Student: The target is a DinB-like domain-containing protein from Armatimonadota.

Target sequence: MSNQLQMGLSELFREVFEGVAPEASGTWFVQGKEAIFDAVQQLPAADASVRKCGMSASIGAHVRHLCYYLQLFNANLREENPDSDWEGSWAVQEFDEESWQRLREELREEYDFAVDWYRSEPTYVDDEQAIYAIANLAHAAYHLGAIRALLPVAGRS

Starting minibinder sequence: MERLTEEEREELFKKEDKIARQVDEKFDAAMKTGDGEEARRQLREILALLKELSEINDYILEHSQ

The two are predicted to dock like this:
């Protein structure tokens, strides 16, 4: 029983970024190629850079902020205290193909570190870490939803 | 189900922007406090704000297809 919630969080975190595991019997967040990496993998930098129709942030800005959020989460797991720059994390709205590819690679790296942590049985030392792990998952799920809501506007309006 | 007008989408995005900045500030506070009770309070508030954001995103997505 004690490991099933942690395994569930790990599976949900993976689903948000990579989609359902091959052995999974169902889905919670995605029903196909709708996970974060699938949504952004083939997206041209021009489409990731669009801000129109009242958009406060481009898809690329959402990805950059999500990456920054994971970087802070991972730094906390390493017991580090980096300075934060939340306004800076949203500041870059436009990307060329090179910077867009670098960002997607960076996001993958931060995700790989975080998902390995979620898969580590007895990683939670107290209720605070458990709540933090849940908040991090919920934040990632928010960005999945935001990116999906922006795809029809940014690339195919 | 009706598609959102451009003006309606703009208002929803503005609302999301405000909520997202609150999430950023509270997440930062939660990570920097040395007080576990304060951290738990901030994280609970973050989850409530993220739920609100998710509801807005679901609405936008449902009315954009």
């Amino acid at each position: 029983m004690s490991n099933q919630l942690q395994m569930g969080l790990s599976e949900l975190f993976r689903e948000v970024f990579e989609g359902v595991a091959p052995e999974a019997s169902g889905t919670w967040f995605v029903q196909g190629k709708e996970a974060i990496f699938d949504a952004v993998q083939q997206l041209p930098a021009a489409d990731a850079s669009v801000r129109k129709c009242g958009m406060s942030a481009s898809i690329g800005a959402h990805v950059r902020h999500l990456c920054y959020y994971l970087q802070l989460f991972n730094a906390n797991l390493r017991e580090e205290n980096p300075d934060s720059d939340w306004e800076g994390s949203w500041a870059v709205q436009e990307f060329d193909e090179e910077s867009w590819q670098r960002l997607r690679e960076e996001l993958r790296e931060e995700y790989d570190f975080a998902v390995d942590w979620y898969r580590s049985e007895p990683t939670y030392v107290d209720d605070e870490q458990a709540i933090y792990a849940i908040a991090n998952l919920a934040h990632a799920a928010y960005h999945l939803g935001a990116i999906r809501a922006l795809l029809p506007v940014a690339g195919r309006s | 189900m009706e598609r959102l007008t451009e003006e309606e989408r703009e208002e929803l995005f503005k609302k999301e922007d405000k909520i997202a900045r609150q999430v950023d500030e509270k997440f930062d506070a939660a990570m920097k406090t040395g007080d576990g009770e304060e951290a738990r309070r901030q994280l609970r508030e973050i989850l409530a704000l993220l739920k609100e954001l998710s509801e807005i995103n679901d609405y936008i997505l449902e009315h954009s297809q």

Tutor: Every structure and binding outcome here is a prediction, and none is measured.

Student: In the first round, does R21K+L53V favour or disfavour binding?

Tutor: It is predicted to disfavour binding. The binder keeps a positive charge at position 21 in helix 1 and gets a smaller hydrophobic side chain at 53 in helix 2. Neither version settles into a reliable pose, so contacts cannot explain the drop. The starting design remains the template, the best so far, on which each round builds.

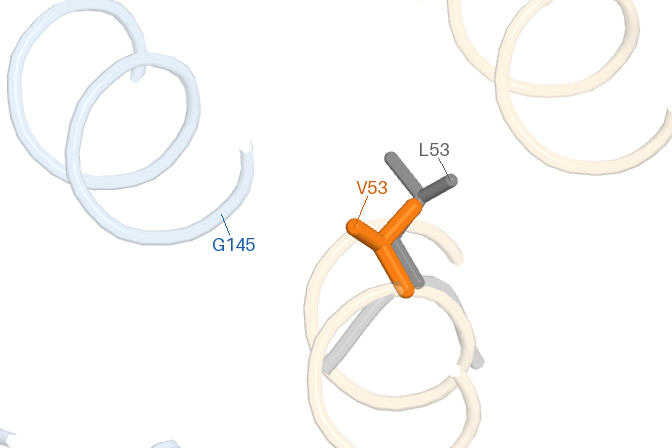
L53V near target G145, with the old binder laid onto the new pose, the old side chain gray, the new one orange and the target blue. Dashes in these pictures mark polar contacts in a single prediction; the text counts only contacts that most of the models share.

Student: Good or bad for binding: F27Y+S54W?

Tutor: Good, by prediction. A definite pose now emerges: binder Y27 in helix 1 rests against target Y69, W86 and Y132, and binder W54 in helix 2 against target A141. Tyrosine adds a hydroxyl among aromatics that have polar groups of their own, while tryptophan offers far more surface than serine. Either could be responsible, and both enter the template.

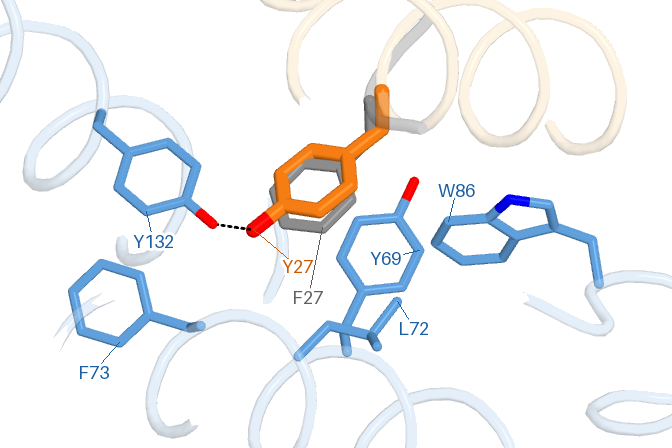
F27Y among target Y69, W86 and Y132.

Student: Is F13L+W54V favourable or unfavourable for binding?

Tutor: Strongly unfavourable in the prediction. In the template, F13 in helix 1 lies against target G54, M55 and L150, and W54 meets target A141. With both rings replaced by smaller side chains, the pose becomes uncertain. Lost packing is a plausible cause, though the substitutions cannot be judged separately.

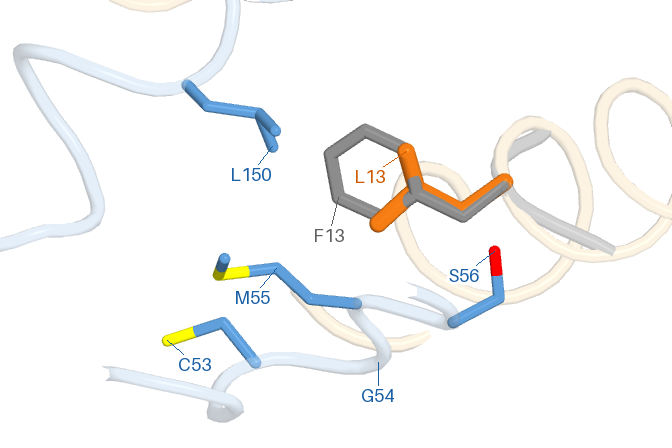
F13L near target G54, M55 and L150, with the variant laid onto the earlier design's pose.

Student: Does F13V+Y27W weaken binding?

Tutor: Yes, predicted binding falls sharply, and again there is no dependable pose. Valine may be too short to span the patch that binder F13 covers, or tryptophan too bulky for binder Y27's place among the target's aromatics.

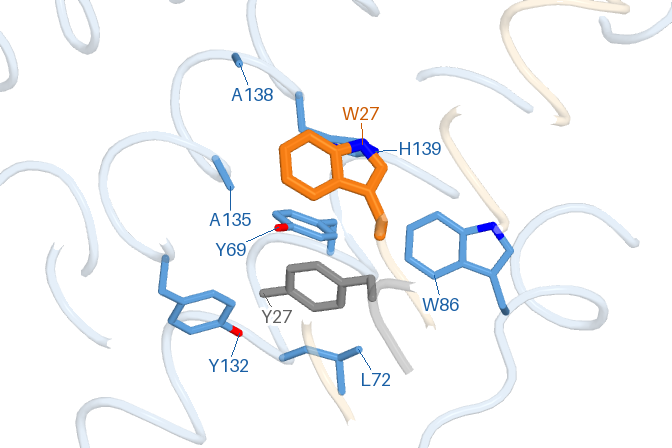
Y27W among target Y69, W86, Y132 and H139.

Student: Does E6Q favour or disfavour binding?

Tutor: It is predicted to do neither. Binder E6, early in helix 1, leans on target C53, which the uncharged glutamine only grazes. Binder M31 also shifts from target L72 to N76. The charge seems dispensable, but the template keeps E6.

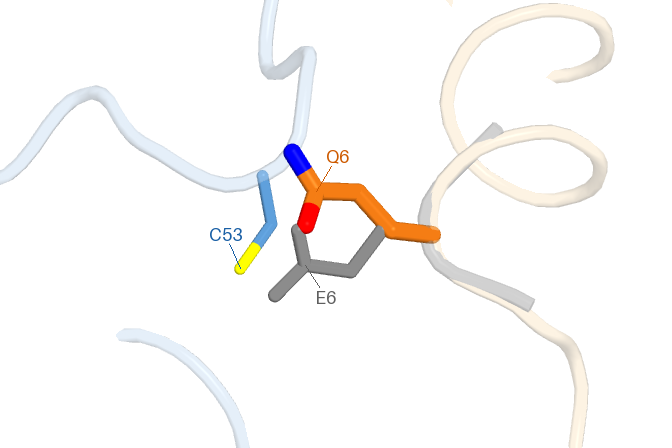
E6Q beside target C53.

Student: Is F13H+L47F good or bad for binding?

Tutor: Very bad, as modelled. The binder can no longer be placed with confidence. Histidine brings polarity where binder F13 meets the greasy target M55 and L150, and phenylalanine may crowd the spot where helix 2's L47 meets target I134 and A135. Each replacement of F13 so far fares badly, but always alongside another substitution.

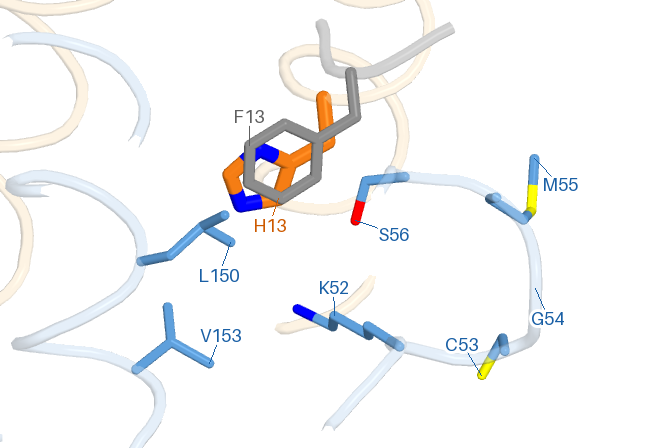
F13H near target G54, M55, L150 and V153.

Student: Would you call V23F favourable or unfavourable?

Tutor: Favourable for predicted binding, by a large margin. Binder V23 in helix 1 hardly reaches target Y69 and H139, whereas F23 sits against target A138, H139 and Y142. The ring probably fills space that valine leaves empty.

Nearby, binder D17 gains a hydrogen bond to target S56, and binder A20 and R21 meet target Y142 and W86 respectively. Binder D24 loses its bond to target W90, and binder Y27 leaves target W86 and Y132. F23 joins the template.

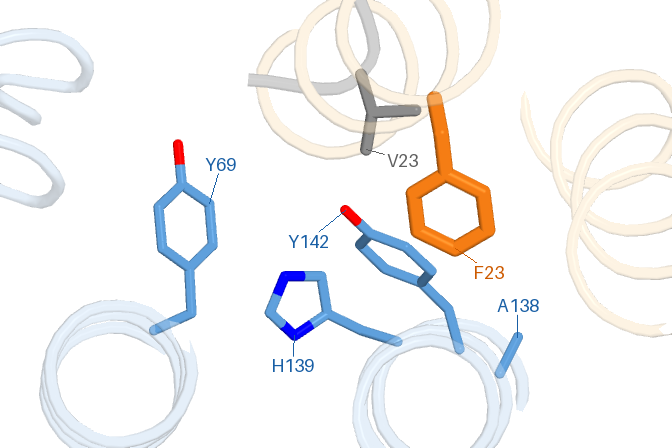
V23F among target Y69, A138, H139 and Y142.

Student: Does A30V weaken binding?

Tutor: No, predicted binding looks unaffected. Valine at this helix 1 position packs against target Y132, which alanine only brushes. Elsewhere, gains and losses may cancel: binder Y27 gains a hydrogen bond to target N136, for example, while binder F23 leaves target A138. The template keeps A30.

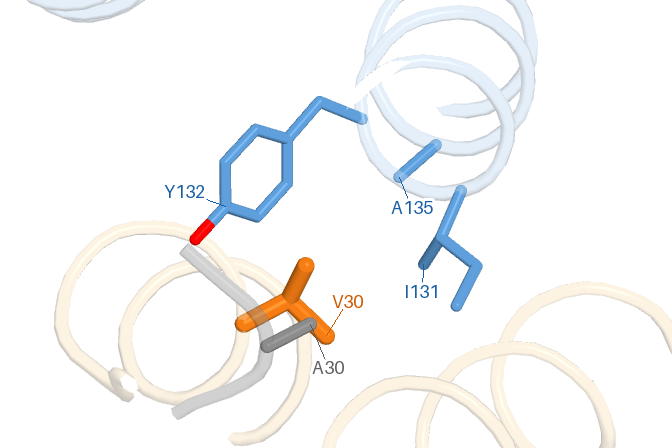
A30V near target I131, Y132 and A135.

Student: Does R9L+E16A favour or disfavour binding?

Tutor: It favours binding in the prediction. Both sites are in helix 1. Binder L9 touches target V153 as arginine does, and may suit that nonpolar neighbour better. Binder E16 only skims target Y142 and A146, and alanine makes no lasting contact. Binder F13 now also reaches target V153, and the backbone of binder L4 hydrogen-bonds to target R156. The credit cannot be divided, and both substitutions enter the template.

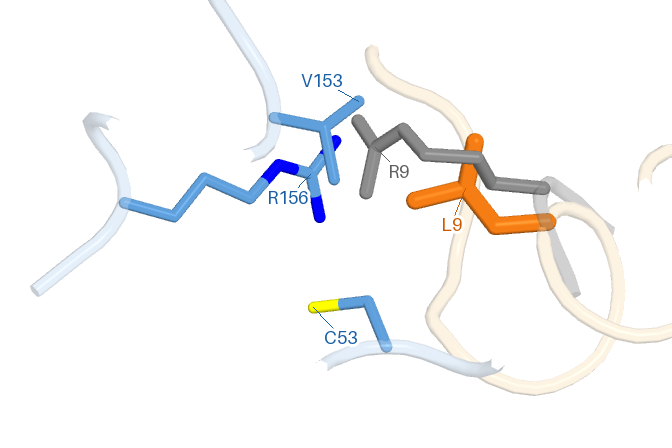
R9L near target C53, V153 and R156.

Student: Good or bad for binding: S64M?

Tutor: Bad, by prediction. S64, in the binder's C-terminal tail, rests on target P152, and methionine extends to target V153 and R156 as well. The contacts do not explain the decline, but they show that touching more of the target need not help.

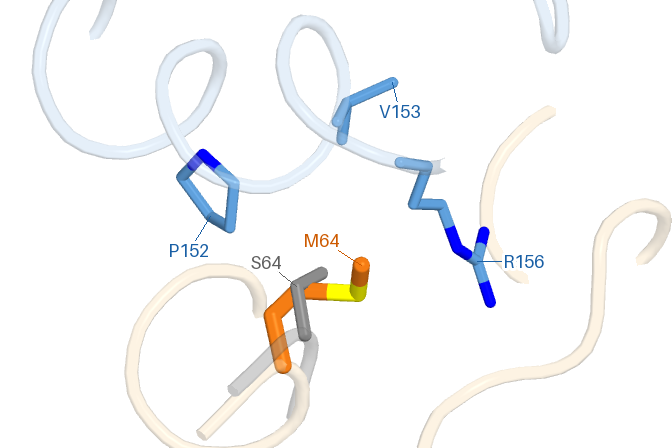
S64M beside target P152, V153 and R156.

Student: Is D24E favourable or unfavourable?

Tutor: Neither; it looks neutral in the model. Binder D24 in helix 1 hydrogen-bonds to target H65, W86 and H139. The longer glutamate keeps both histidine partners and bonds to target H143 instead of W86. This polar cluster seems to accept either acid, and the template keeps D24.

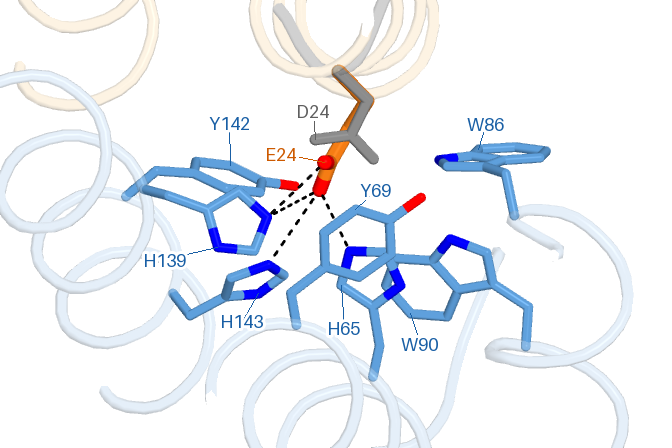
D24E among target H65, W86, H139 and H143.

Student: Does R21L+L53R weaken binding?

Tutor: Yes, it is predicted to. Binder L21 still meets target W86, while binder R53 keeps leucine's contact with target Y142, adds a hydrogen bond to it and reaches target A146. Further along helix 2, however, N57 leaves target A146, and D58 and L61 lose their salt bridge and packing with target K33. Accommodating arginine may displace that end of the helix, though its effect is not isolated.

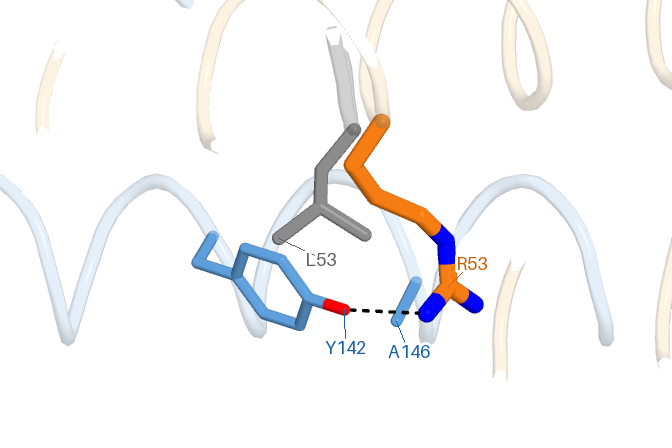
L53R beside target Y142 and A146.

Student: Does L61Y favour or disfavour binding?

Tutor: Neither, as computed. Binder L61, late in helix 2, lies against target K33, R148 and P152. Tyrosine gives up P152 and hydrogen-bonds to target E34. This looks like an even trade in charged surroundings, so the template keeps L61.

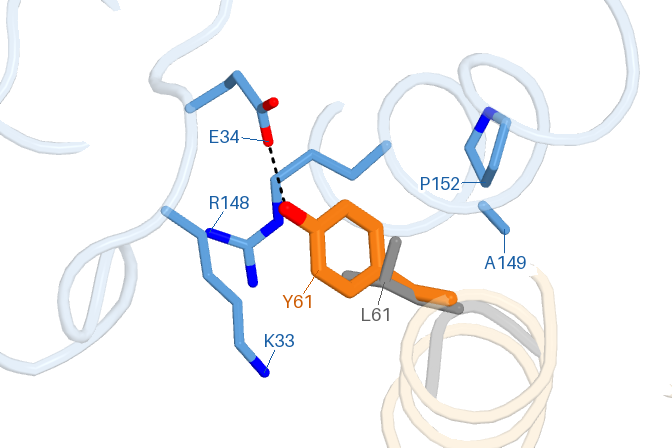
L61Y among target K33, E34, R148 and P152.

Student: Is M31I+S64L good or bad for binding?

Tutor: Very bad, the prediction says. In helix 1, I31 still touches target Y132 but lacks the backbone hydrogen bond that M31 makes to it. Binder L64 adds target V153 to its contact with P152, while the binder's N-terminal stretch loses contacts with target R156 and C53. Together with S64M, this suggests that hydrophobic bulk suits position 64 poorly, although M31I may contribute too.

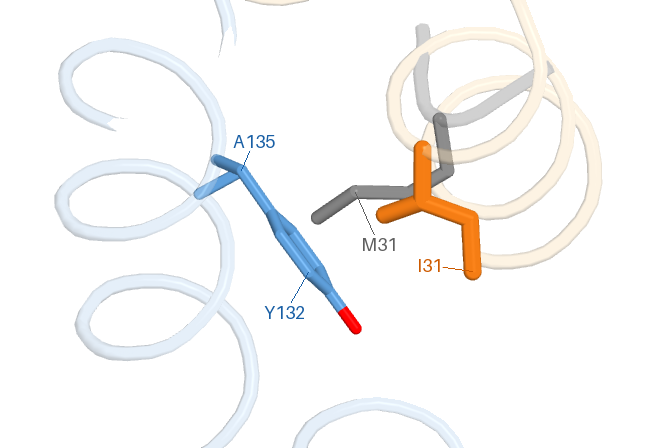
M31I beside target Y132 and A135.

Student: Is D24E+A30V favourable or unfavourable?

Tutor: Neither; it is predicted to be neutral, like each substitution alone. Binder E24 again bonds to target H65, H139 and H143, and binder V30 presses on target Y132, but some packing against target A138, A141 and A146 disappears. The template is unchanged.

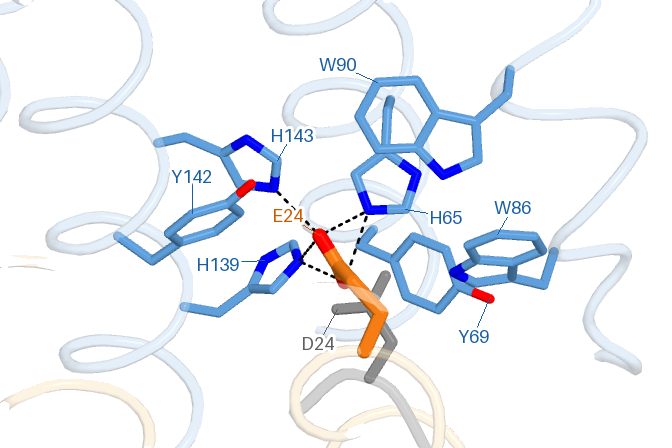
D24E with target H65, W86, H139 and H143.

Student: Does Q65F weaken binding?

Tutor: No, modelled binding stays about the same. The binder's terminal residue only grazes target P152 in either form, so the ring apparently finds nothing to fill. Q65 stays.

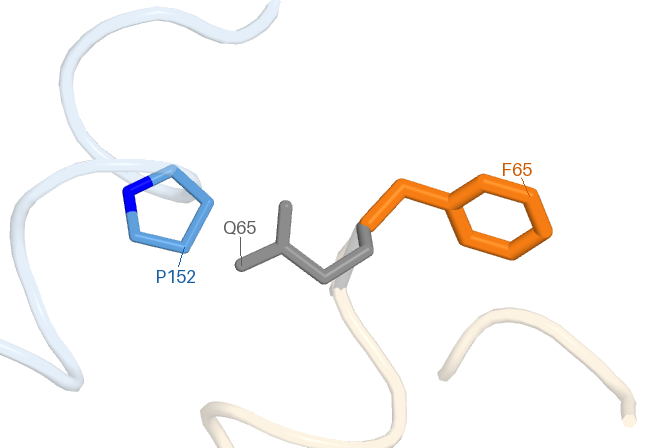
Q65F near target P152.

Student: Does E10L+D58P favour or disfavour binding?

Tutor: It strongly disfavours predicted binding. In the template, E10 in helix 1 rests on target G54, and D58 in helix 2 forms a salt bridge with target K33. The variant has no trustworthy pose. Proline removes that negative charge and tends to disrupt helices, making it a likely culprit, but E10L cannot be cleared.

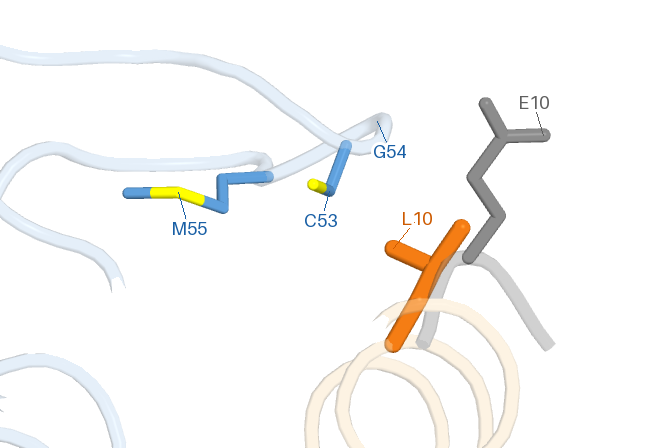
E10L near target C53, G54 and M55.

Student: Which design comes out best overall?

Tutor: The one carrying R9L+E16A+V23F+F27Y+S54W. It is predicted to bind far better than the start, with a confidently modelled interface.

Its sequence: MERLTEEELEELFKKADKIARQFDEKYDAAMKTGDGEEARRQLREILALLKELWEINDYILEHSQ

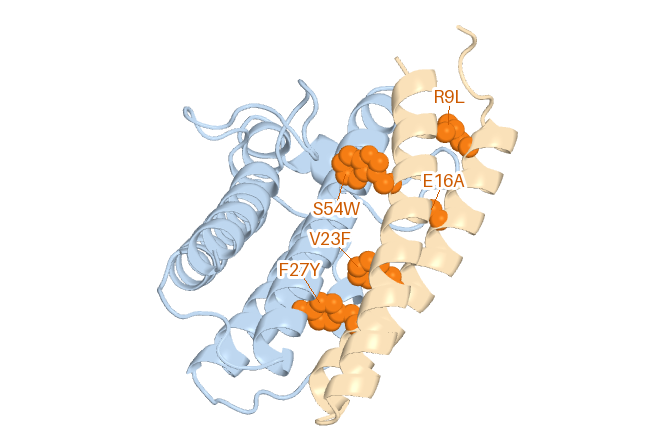
The final complex, with the target pale blue, the binder pale orange and side chains that differ from the start as orange spheres.

Student: What does this target want from a binder?

Tutor: The predictions favour a pair of helices presenting well-placed aromatic rings. The clearest case is binder F23, against target A138, H139 and Y142. Support for the others comes from paired substitutions: binder F13 on the target's C53 to M55 loop and L150, binder Y27 by target Y69 and H139, and binder W54 against target F29, A141 and L144. Binder L9, L43, L50 and L53 supply further nonpolar packing.

Around that core, the predictions favour keeping polar partners matched: either acid at binder position 24 for target H65 and H139, binder D17 for target S56, binder R40 for target D127, and binder D58 and E62 for target K33.

They argue against hydrophobic bulk at binder position 64 and, less certainly because the substitutions come in pairs, against shrinking F13 or W54, replacing L53 or M31, or putting proline in helix 2. The larger side chains tried at binder positions 30, 61 and 65 bring no predicted gain, so added size is best spent where it appears to fill a gap, as at position 23.